The binder covers a patch on the very short patch repair endonuclease of Actinomycetes where aromatic side chains from a loop and a helix lie beside a mixture of aromatic and charged residues on neighbouring strands.

Target sequence: MARARRADTAPELALRRILHAHRLRYRVGYPVPGAPRRSIDIAFTRARLAIFIDGCYWHGCPQHSTAPKNNAGWWQDKFAANAARDADTNRLLVEKGWTVMRVWEHENPDTVASRVLAALHG

Starting minibinder, 89 residues: QRRVDLDRVVRRIKELFPDKFGYLSDKFMEGIFTKVAMHVGVTNNQVFESERNARDVARNFASIHGMSAEDERRLLELLREEREKYLAQ

In silico complex, binder last:
Amino acid sequence: MARARRADTAPELALRRILHAHRLRYRVGYPVPGAPRRSIDIAFTRARLAIFIDGCYWHGCPQHSTAPKNNAGWWQDKFAANAARDADTNRLLVEKGWTVMRVWEHENPDTVASRVLAALHG
Amino acid sequence: QRRVDLDRVVRRIKELFPDKFGYLSDKFMEGIFTKVAMHVGVTNNQVFESERNARDVARNFASIHGMSAEDERRLLELLREEREKYLAQ
């Protein structure tokens, strides 16, 4: 069973509501060109703008010193693999003429929406 | 063509800030660095292609990890030294 993406999280929905209020037309979960098993969280297909809302890998963790001392942690390996795949996704999109915008899920959605509007029409 | 030695960069970061990052694997640290670069809008190589990119990465890395302005400066100096090595290729 494939692990579900973090689509429709509260941060993503908050951003989409603001974009919708600005009458912007976008696609959700749009397949990545060249890697159709991967998806873009919010895609403006005409503008070739891909928006990814990244979960905080340890946002809200009180400190990094609580991480396991051993370097073989399963969670650390999984995070590293996911980071490498995300970098590859960015590369594929840029090669196809897309602009990629990555934002942290904890960023203010109004600020993020302003960045999106600027990227669409400067 | 030019390629950053990301393994060396993250090992140096862990050596510079052992209390904060010394327990993390090199691979995990590479992931952290890569994610910060992506959020600045650059590849790992591109971090070292301009002073502006190195500065933006140092700032964002320090901000995310609750590091002081002094620690941000120390990180930036490390990135500048690695940029020199990168450009010398």

All structures and binding outcomes here are computed, with none measured. Each mutant is built on and compared with the parent, the best design so far, and swaps always refer to the binder.

## Mutant 1: I32A, K35M

Two swaps are made in helix 2, I32A and K35M. The old residues have no assignable contacts, because the starting design cannot be placed reliably on the target. The predicted outcome for binding is a large improvement, and this mutant becomes the parent.

A32 rests against target Y57, while M35 lies against target D54, F79, A83 and W104. The small alanine may let the helix settle close to the aromatic rings, though neither swap is tested alone.

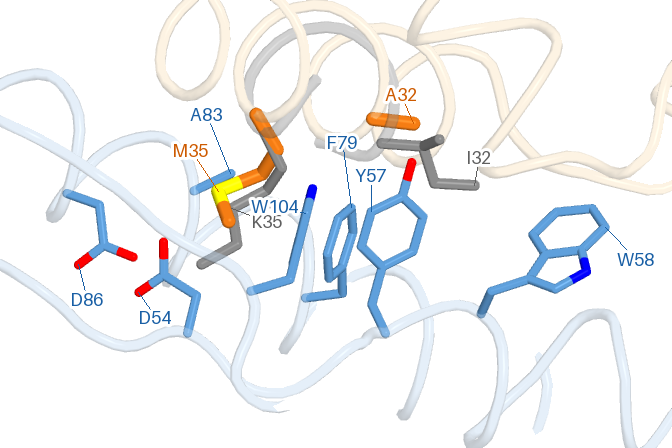
K35M and I32A near target D54, Y57, F79 and W104, with old side chains gray, new ones orange and target residues blue. These views use one predicted model apiece and draw its polar contacts as dashes; some don't hold up in repeat predictions, and the text doesn't count them.

## Mutant 2: G31R, M38Q, H39Y

Helix 2 takes G31R, M38Q and H39Y. G31 grazes target F79 and A83, and M38 covers target D86, A87 and R102. H39 hydrogen-bonds to target D54, W104 and the backbone of R102.

Modelled engagement of the target wanes sharply, and the parent stays. No dependable complex emerges. Tyrosine probably cannot reproduce the compact bonding geometry of histidine, but the other swaps may also contribute.

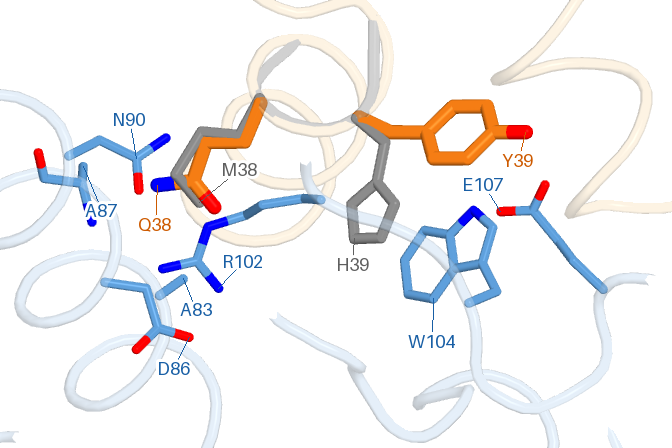
H39Y and M38Q overlaid on the parent's pose, near target D86, R102 and W104.

## Mutant 3: F28V, G31P, V36I

F28V, G31P and V36I also fall in helix 2. F28 nestles among target Y57, W75, Q76 and F79, whereas G31 only brushes target F79 and A83, and V36 just reaches target Y57.

Computed scoring places the mutant far below the parent. Its position on the target is uncertain. Valine offers much less surface than phenylalanine, and proline may distort the helix.

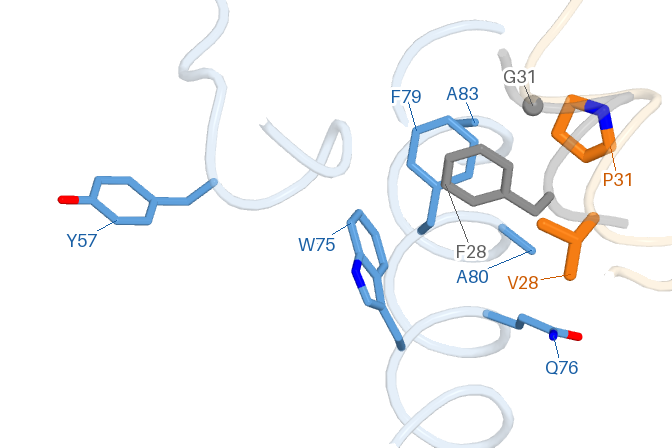
F28V and G31P with target Y57, W75, Q76 and F79.

## Mutant 4: E15R, H65F

The swaps are E15R in helix 1 and H65F in helix 4. E15 has no lasting contact, while H65 hydrogen-bonds to target Y57 and leans on target W58.

The expected outcome is a steep decline in binding, with no credible docking. Phenylalanine keeps a ring but cannot form the hydrogen bond, a plausible cause.

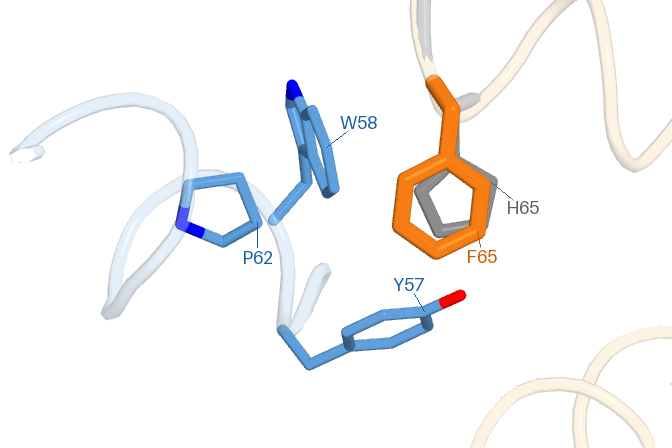
H65F superimposed on the parent's pose, beside target Y57, W58 and P62.

## Mutant 5: D19E, N60Q

D19E in a loop and N60Q in helix 4 each lengthen a side chain by one carbon. Neither old residue touches the target consistently. Predicted engagement intensifies, and both swaps are carried forward.

Q60 now hydrogen-bonds to target W104, while E19 still has no steady partner. Glutamine's extra reach is a likely explanation, although the pair is never separated.

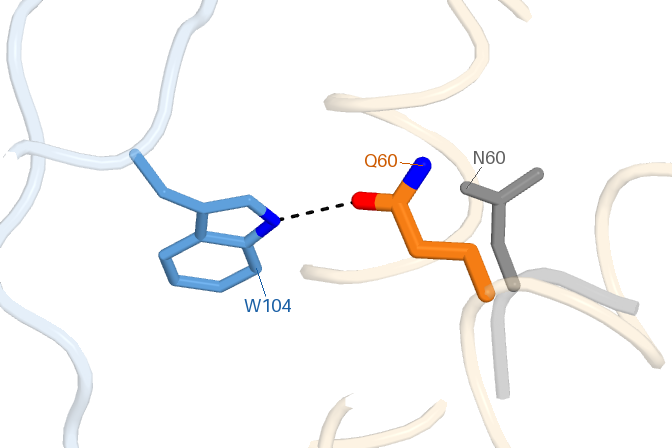
N60Q beside target W104.

## Mutant 6: M38W, H39W

M38W and H39W put adjacent tryptophans in helix 2. M38 lies across target D86, A87, N90 and R102, and H39 fits against target D54, R102, V103 and W104.

The prediction ranks this mutant far beneath the parent and yields no trustworthy arrangement. The bulky rings probably crowd this end of the site and disrupt the histidine's hydrogen bonds.

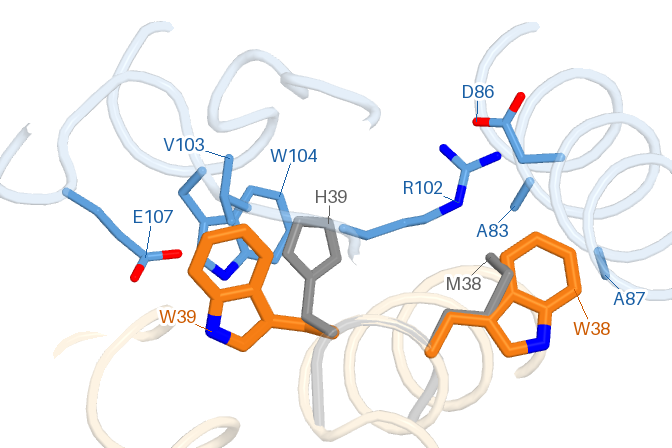
H39W and M38W laid over the parent's pose, near target D86, R102, V103 and W104.

## Mutant 7: S25N, H39L, I64F

The binder receives S25N, H39L and I64F. Loop residue S25 hydrogen-bonds to target Q76, H39 bonds to target D54, R102 and W104, and I64 in helix 4 contacts target Y57 and W104.

The computed result is a large decline in binding, and the complex is unresolved. Leucine's side chain cannot hydrogen-bond, so it might leave target D54 covered without a polar partner.

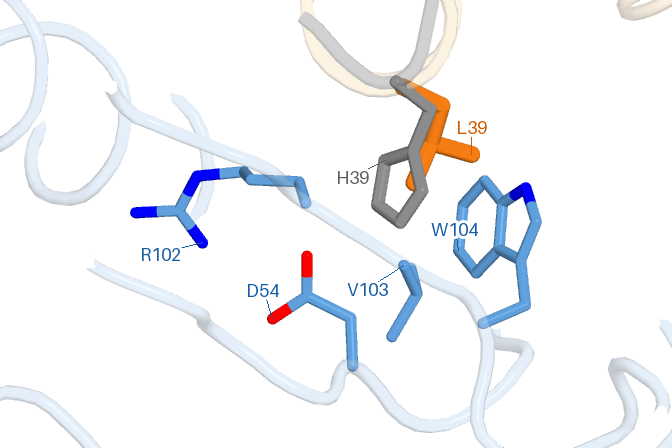
H39L overlaid on the parent's pose, among target D54, R102, V103 and W104.

## Mutant 8: Q60R, H65F

Q60R and H65F alter helix 4, where Q60 hydrogen-bonds to target W104 and H65 to target Y57. Engagement is predicted to fall off steeply.

No reliable placement is found. Both mutants carrying H65F behave this way, which suggests that the histidine's polar ring matters, though each includes a second swap.

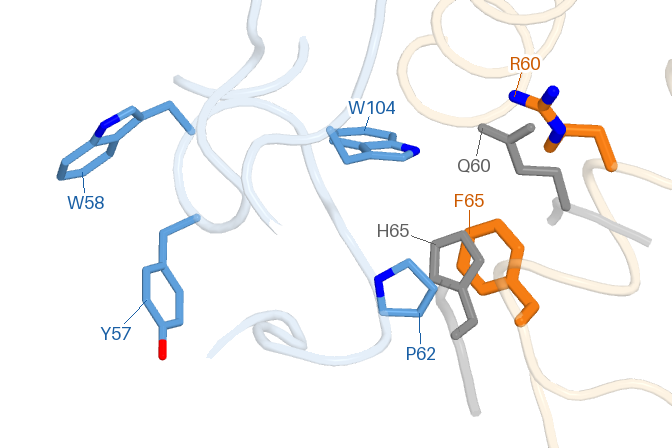
H65F and Q60R with target Y57, W58 and W104.

## Mutant 9: F21Y, S25K, I64K

Loop swaps F21Y and S25K accompany I64K. F21 rests on target W58, S25 bonds to target Q76, and I64 meets target Y57 and W104. Modelled scoring puts the mutant far below the parent.

The binder shifts, and none of the new residues holds a steady contact. Binder L24 also leaves target Q76, and F28 leaves target Y57 and W75. Burying lysine's charge at the hydrophobic position 64 may be part of the cost.

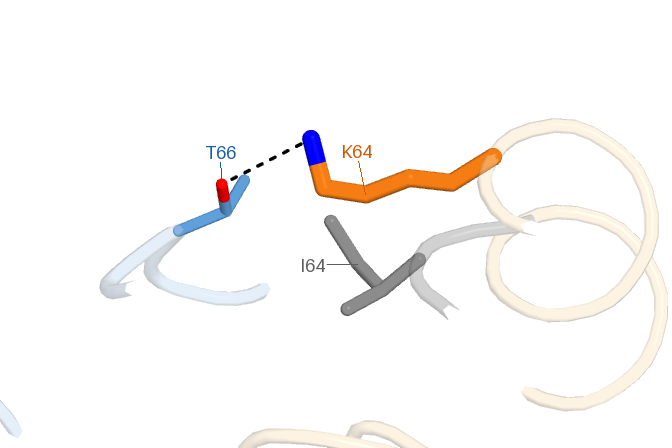
I64K near target T66, with the parent laid onto the mutant's pose.

## Mutant 10: L24Q, F28I

The changes are L24Q in the loop and F28I in helix 2. L24 touches target W58 and Q76, and F28 touches both of these plus target Y57, W75 and F79.

The predicted outcome is a severe decline, without a convincing bound structure. A polar amide and a smaller, branched side chain probably cover this aromatic surface poorly.

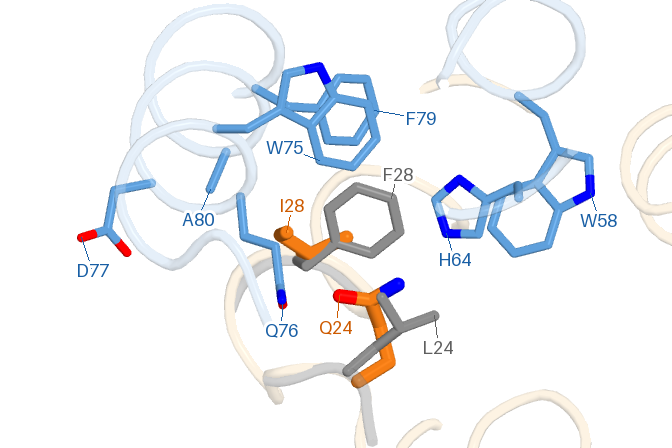
F28I and L24Q superimposed on the parent's pose, near target W58, W75, Q76 and F79.

## Mutant 11: Y23K, M35K, I64L

This mutant combines Y23K, M35K and I64L. Loop residue Y23 hydrogen-bonds to target H64, M35 contacts target D54, F79, A83 and W104, and binder I64 meets target Y57 and W104. Modelled engagement strengthens, and all three swaps pass into the parent.

K23 only skims target Q76, and L64 keeps the isoleucine's partners. K35, the starting residue restored, lies along target F79 and W104 and forms salt bridges with target D54 and D86. These may outweigh repulsion from nearby target R102, although the gain cannot be assigned to one swap.

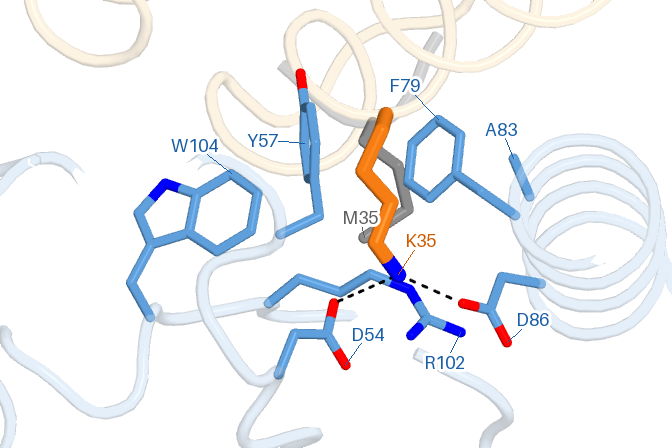
M35K among target D54, F79, D86, R102 and W104.

## Mutant 12: F28I, Q60R

F28I replaces the ring set among target Y57, W58, W75, Q76 and F79, and Q60R replaces the amide bonded to target W104. The calculation places the pair far under the parent.

I28 reaches only target Q76 and F79, while R60 loses the hydrogen bond and approaches the positive target R115. Binder F21 and A32 lose their packing, and S25 its backbone bond to target Q76. Poorer filling and charge repulsion probably combine.

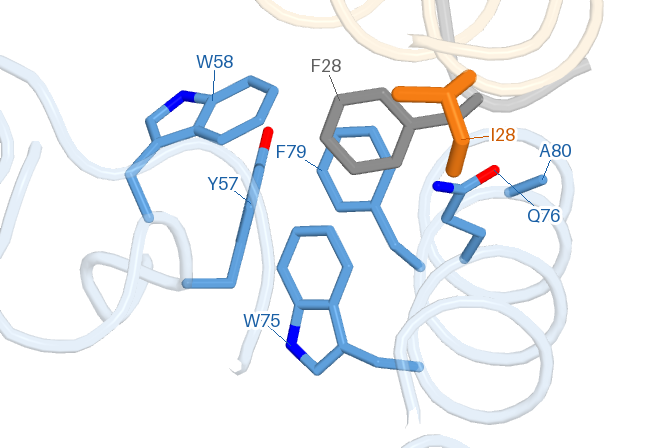
F28I with target Y57, W58, W75, Q76 and F79.

## Mutant 13: A32Y, L64F

A32Y and L64F introduce rings where A32 touches target Y57 and L64 touches target Y57 and W104. The expected outcome for binding is a decline.

Y32 hydrogen-bonds to target W58 and contacts target F79, while F64 meets target C56, W104 and H106. Neither retains target Y57, and binder H65 loses its bond to that tyrosine. The new contacts apparently do not repay those losses.

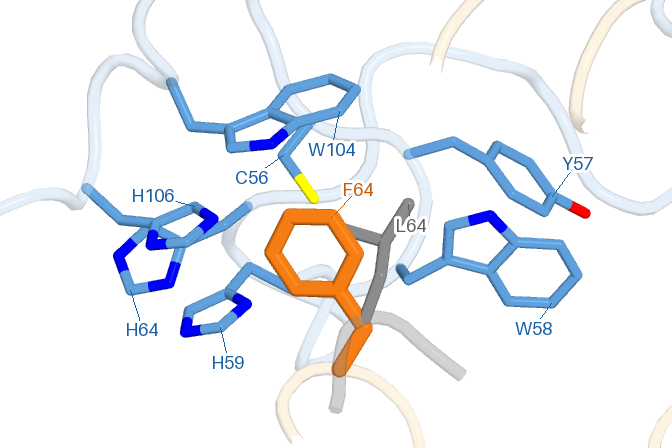
L64F near target C56, Y57, W104 and H106.

## Mutant 14: S25Q, F28W

S25Q changes the serine bonded to target Q76, and F28W enlarges the ring in the target's aromatic cluster. Predicted engagement persists about unchanged, so the parent is kept.

Q25 preserves the backbone hydrogen bond, and W28 keeps all the phenylalanine's partners. Binder K27 gains a salt bridge to target D77, and A32 reaches target F79, without evident net benefit. The site seems to have room for a larger aromatic at 28.

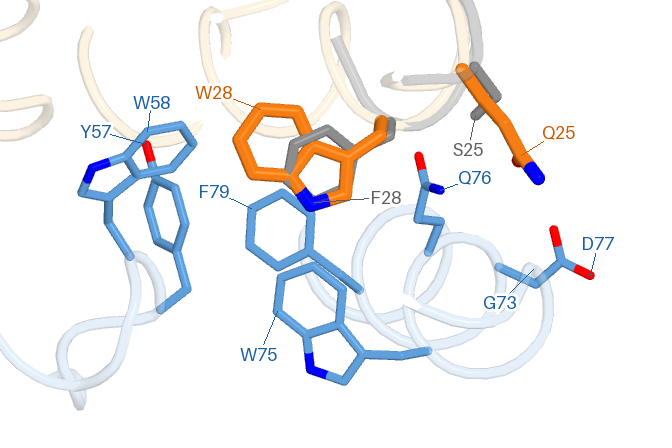
F28W and S25Q with target Y57, W58, W75, Q76 and F79.

## Mutant 15: A32L, M38H

Helix 2 takes A32L, facing target Y57, and M38H, where methionine spans target D86, A87, N90 and R102. Computed scoring sets the mutant far below the parent.

No binding mode is assigned with confidence, so contacts cannot explain the drop. Leucine may push the helix outward, or histidine may fit less readily than flexible methionine.

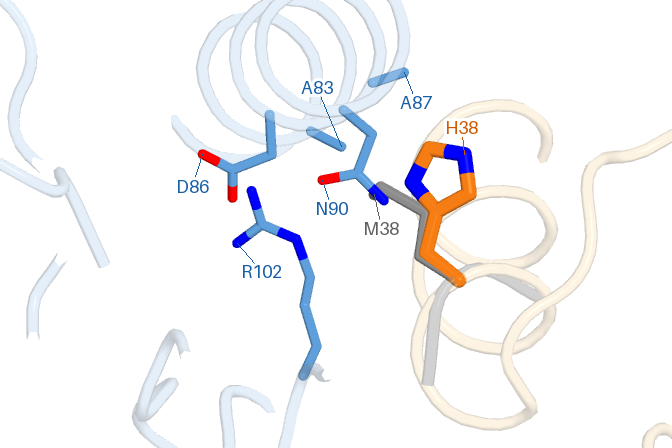
M38H overlaid on the parent's pose, beside target D86, A87, N90 and R102.

## Mutant 16: F28T, A32I

The swaps are F28T, within the target's aromatic cluster, and A32I, next to target Y57. The modelled outcome is a decline in binding.

T28 contacts only target Q76, hydrogen-bonding to its backbone, while I32 lies against target Y57 and F79. Isoleucine can therefore fit at 32, perhaps because its neighbour is smaller, but it seems not to make up for the missing ring.

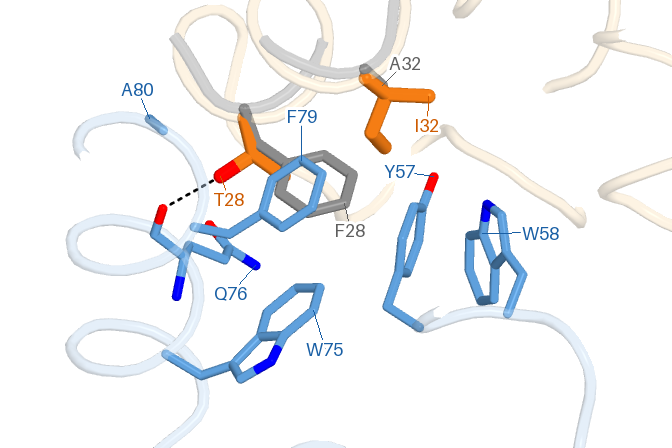
F28T and A32I near target Y57, Q76 and F79.

## Mutant 17: F28R, A32M, L64Y

F28R, A32M and L64Y replace residues that all touch target Y57, with F28 also filling the aromatic cluster and L64 meeting target W104. Predicted engagement weakens greatly, and the parent stands.

R28 keeps only target Q76 and F79, and M32 contacts target Y57 and F79. Y64 meets target C56, Y57, W58 and W104 and bonds to the Y57 backbone. These additions may fail to offset the lost aromatic packing at 28.

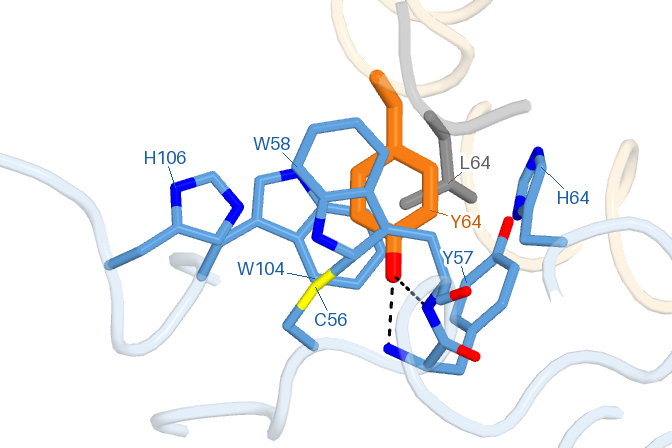
L64Y among target C56, Y57, W58 and W104.

## What the target favors

The best design overall is mutant 11, predicted to bind far better than the start. It carries D19E, Y23K, I32A, N60Q and I64L.

Final sequence: QRRVDLDRVVRRIKELFPEKFGKLSDKFMEGAFTKVAMHVGVTNNQVFESERNARDVARQFASLHGMSAEDERRLLELLREEREKYLAQ

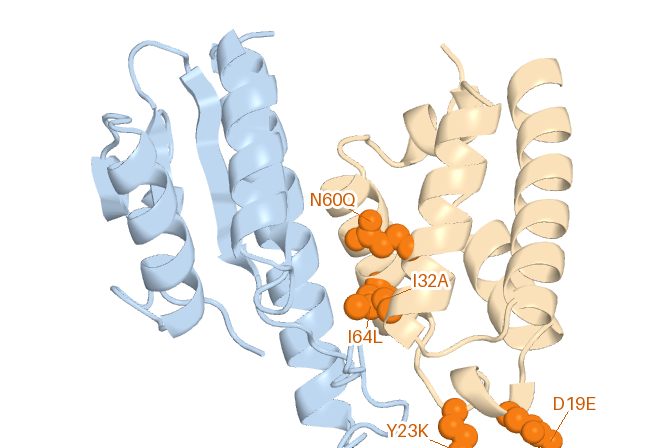
The whole final complex, with the target pale blue, the binder pale orange and side chains that differ from the start as orange spheres.

The predictions favor an interface carried by binder helix 2, though every preference is inferred from combined swaps. Position 28 suits phenylalanine or tryptophan against target Y57, W58, W75 and F79, with a small alanine at 32. Lysine at 35 offers both packing and salt bridges to target D54 and D86, and methionine also fits there. Flexible methionine is favored at 38, and histidine at 39 for its bonds to target D54, R102 and W104.

In helix 4, the models favor Q60 bonding to target W104, an aliphatic residue at 64, and H65 bonding to target Y57. In the binder's loop, K20, F21 and L24 cover target W58 while S25 holds target Q76. The predictions disfavor designs that remove the ring at 28, replace M38 or either interface histidine, enlarge 32, put arginine or proline at 31, bring arginine to 60, or place a charge or ring at 64.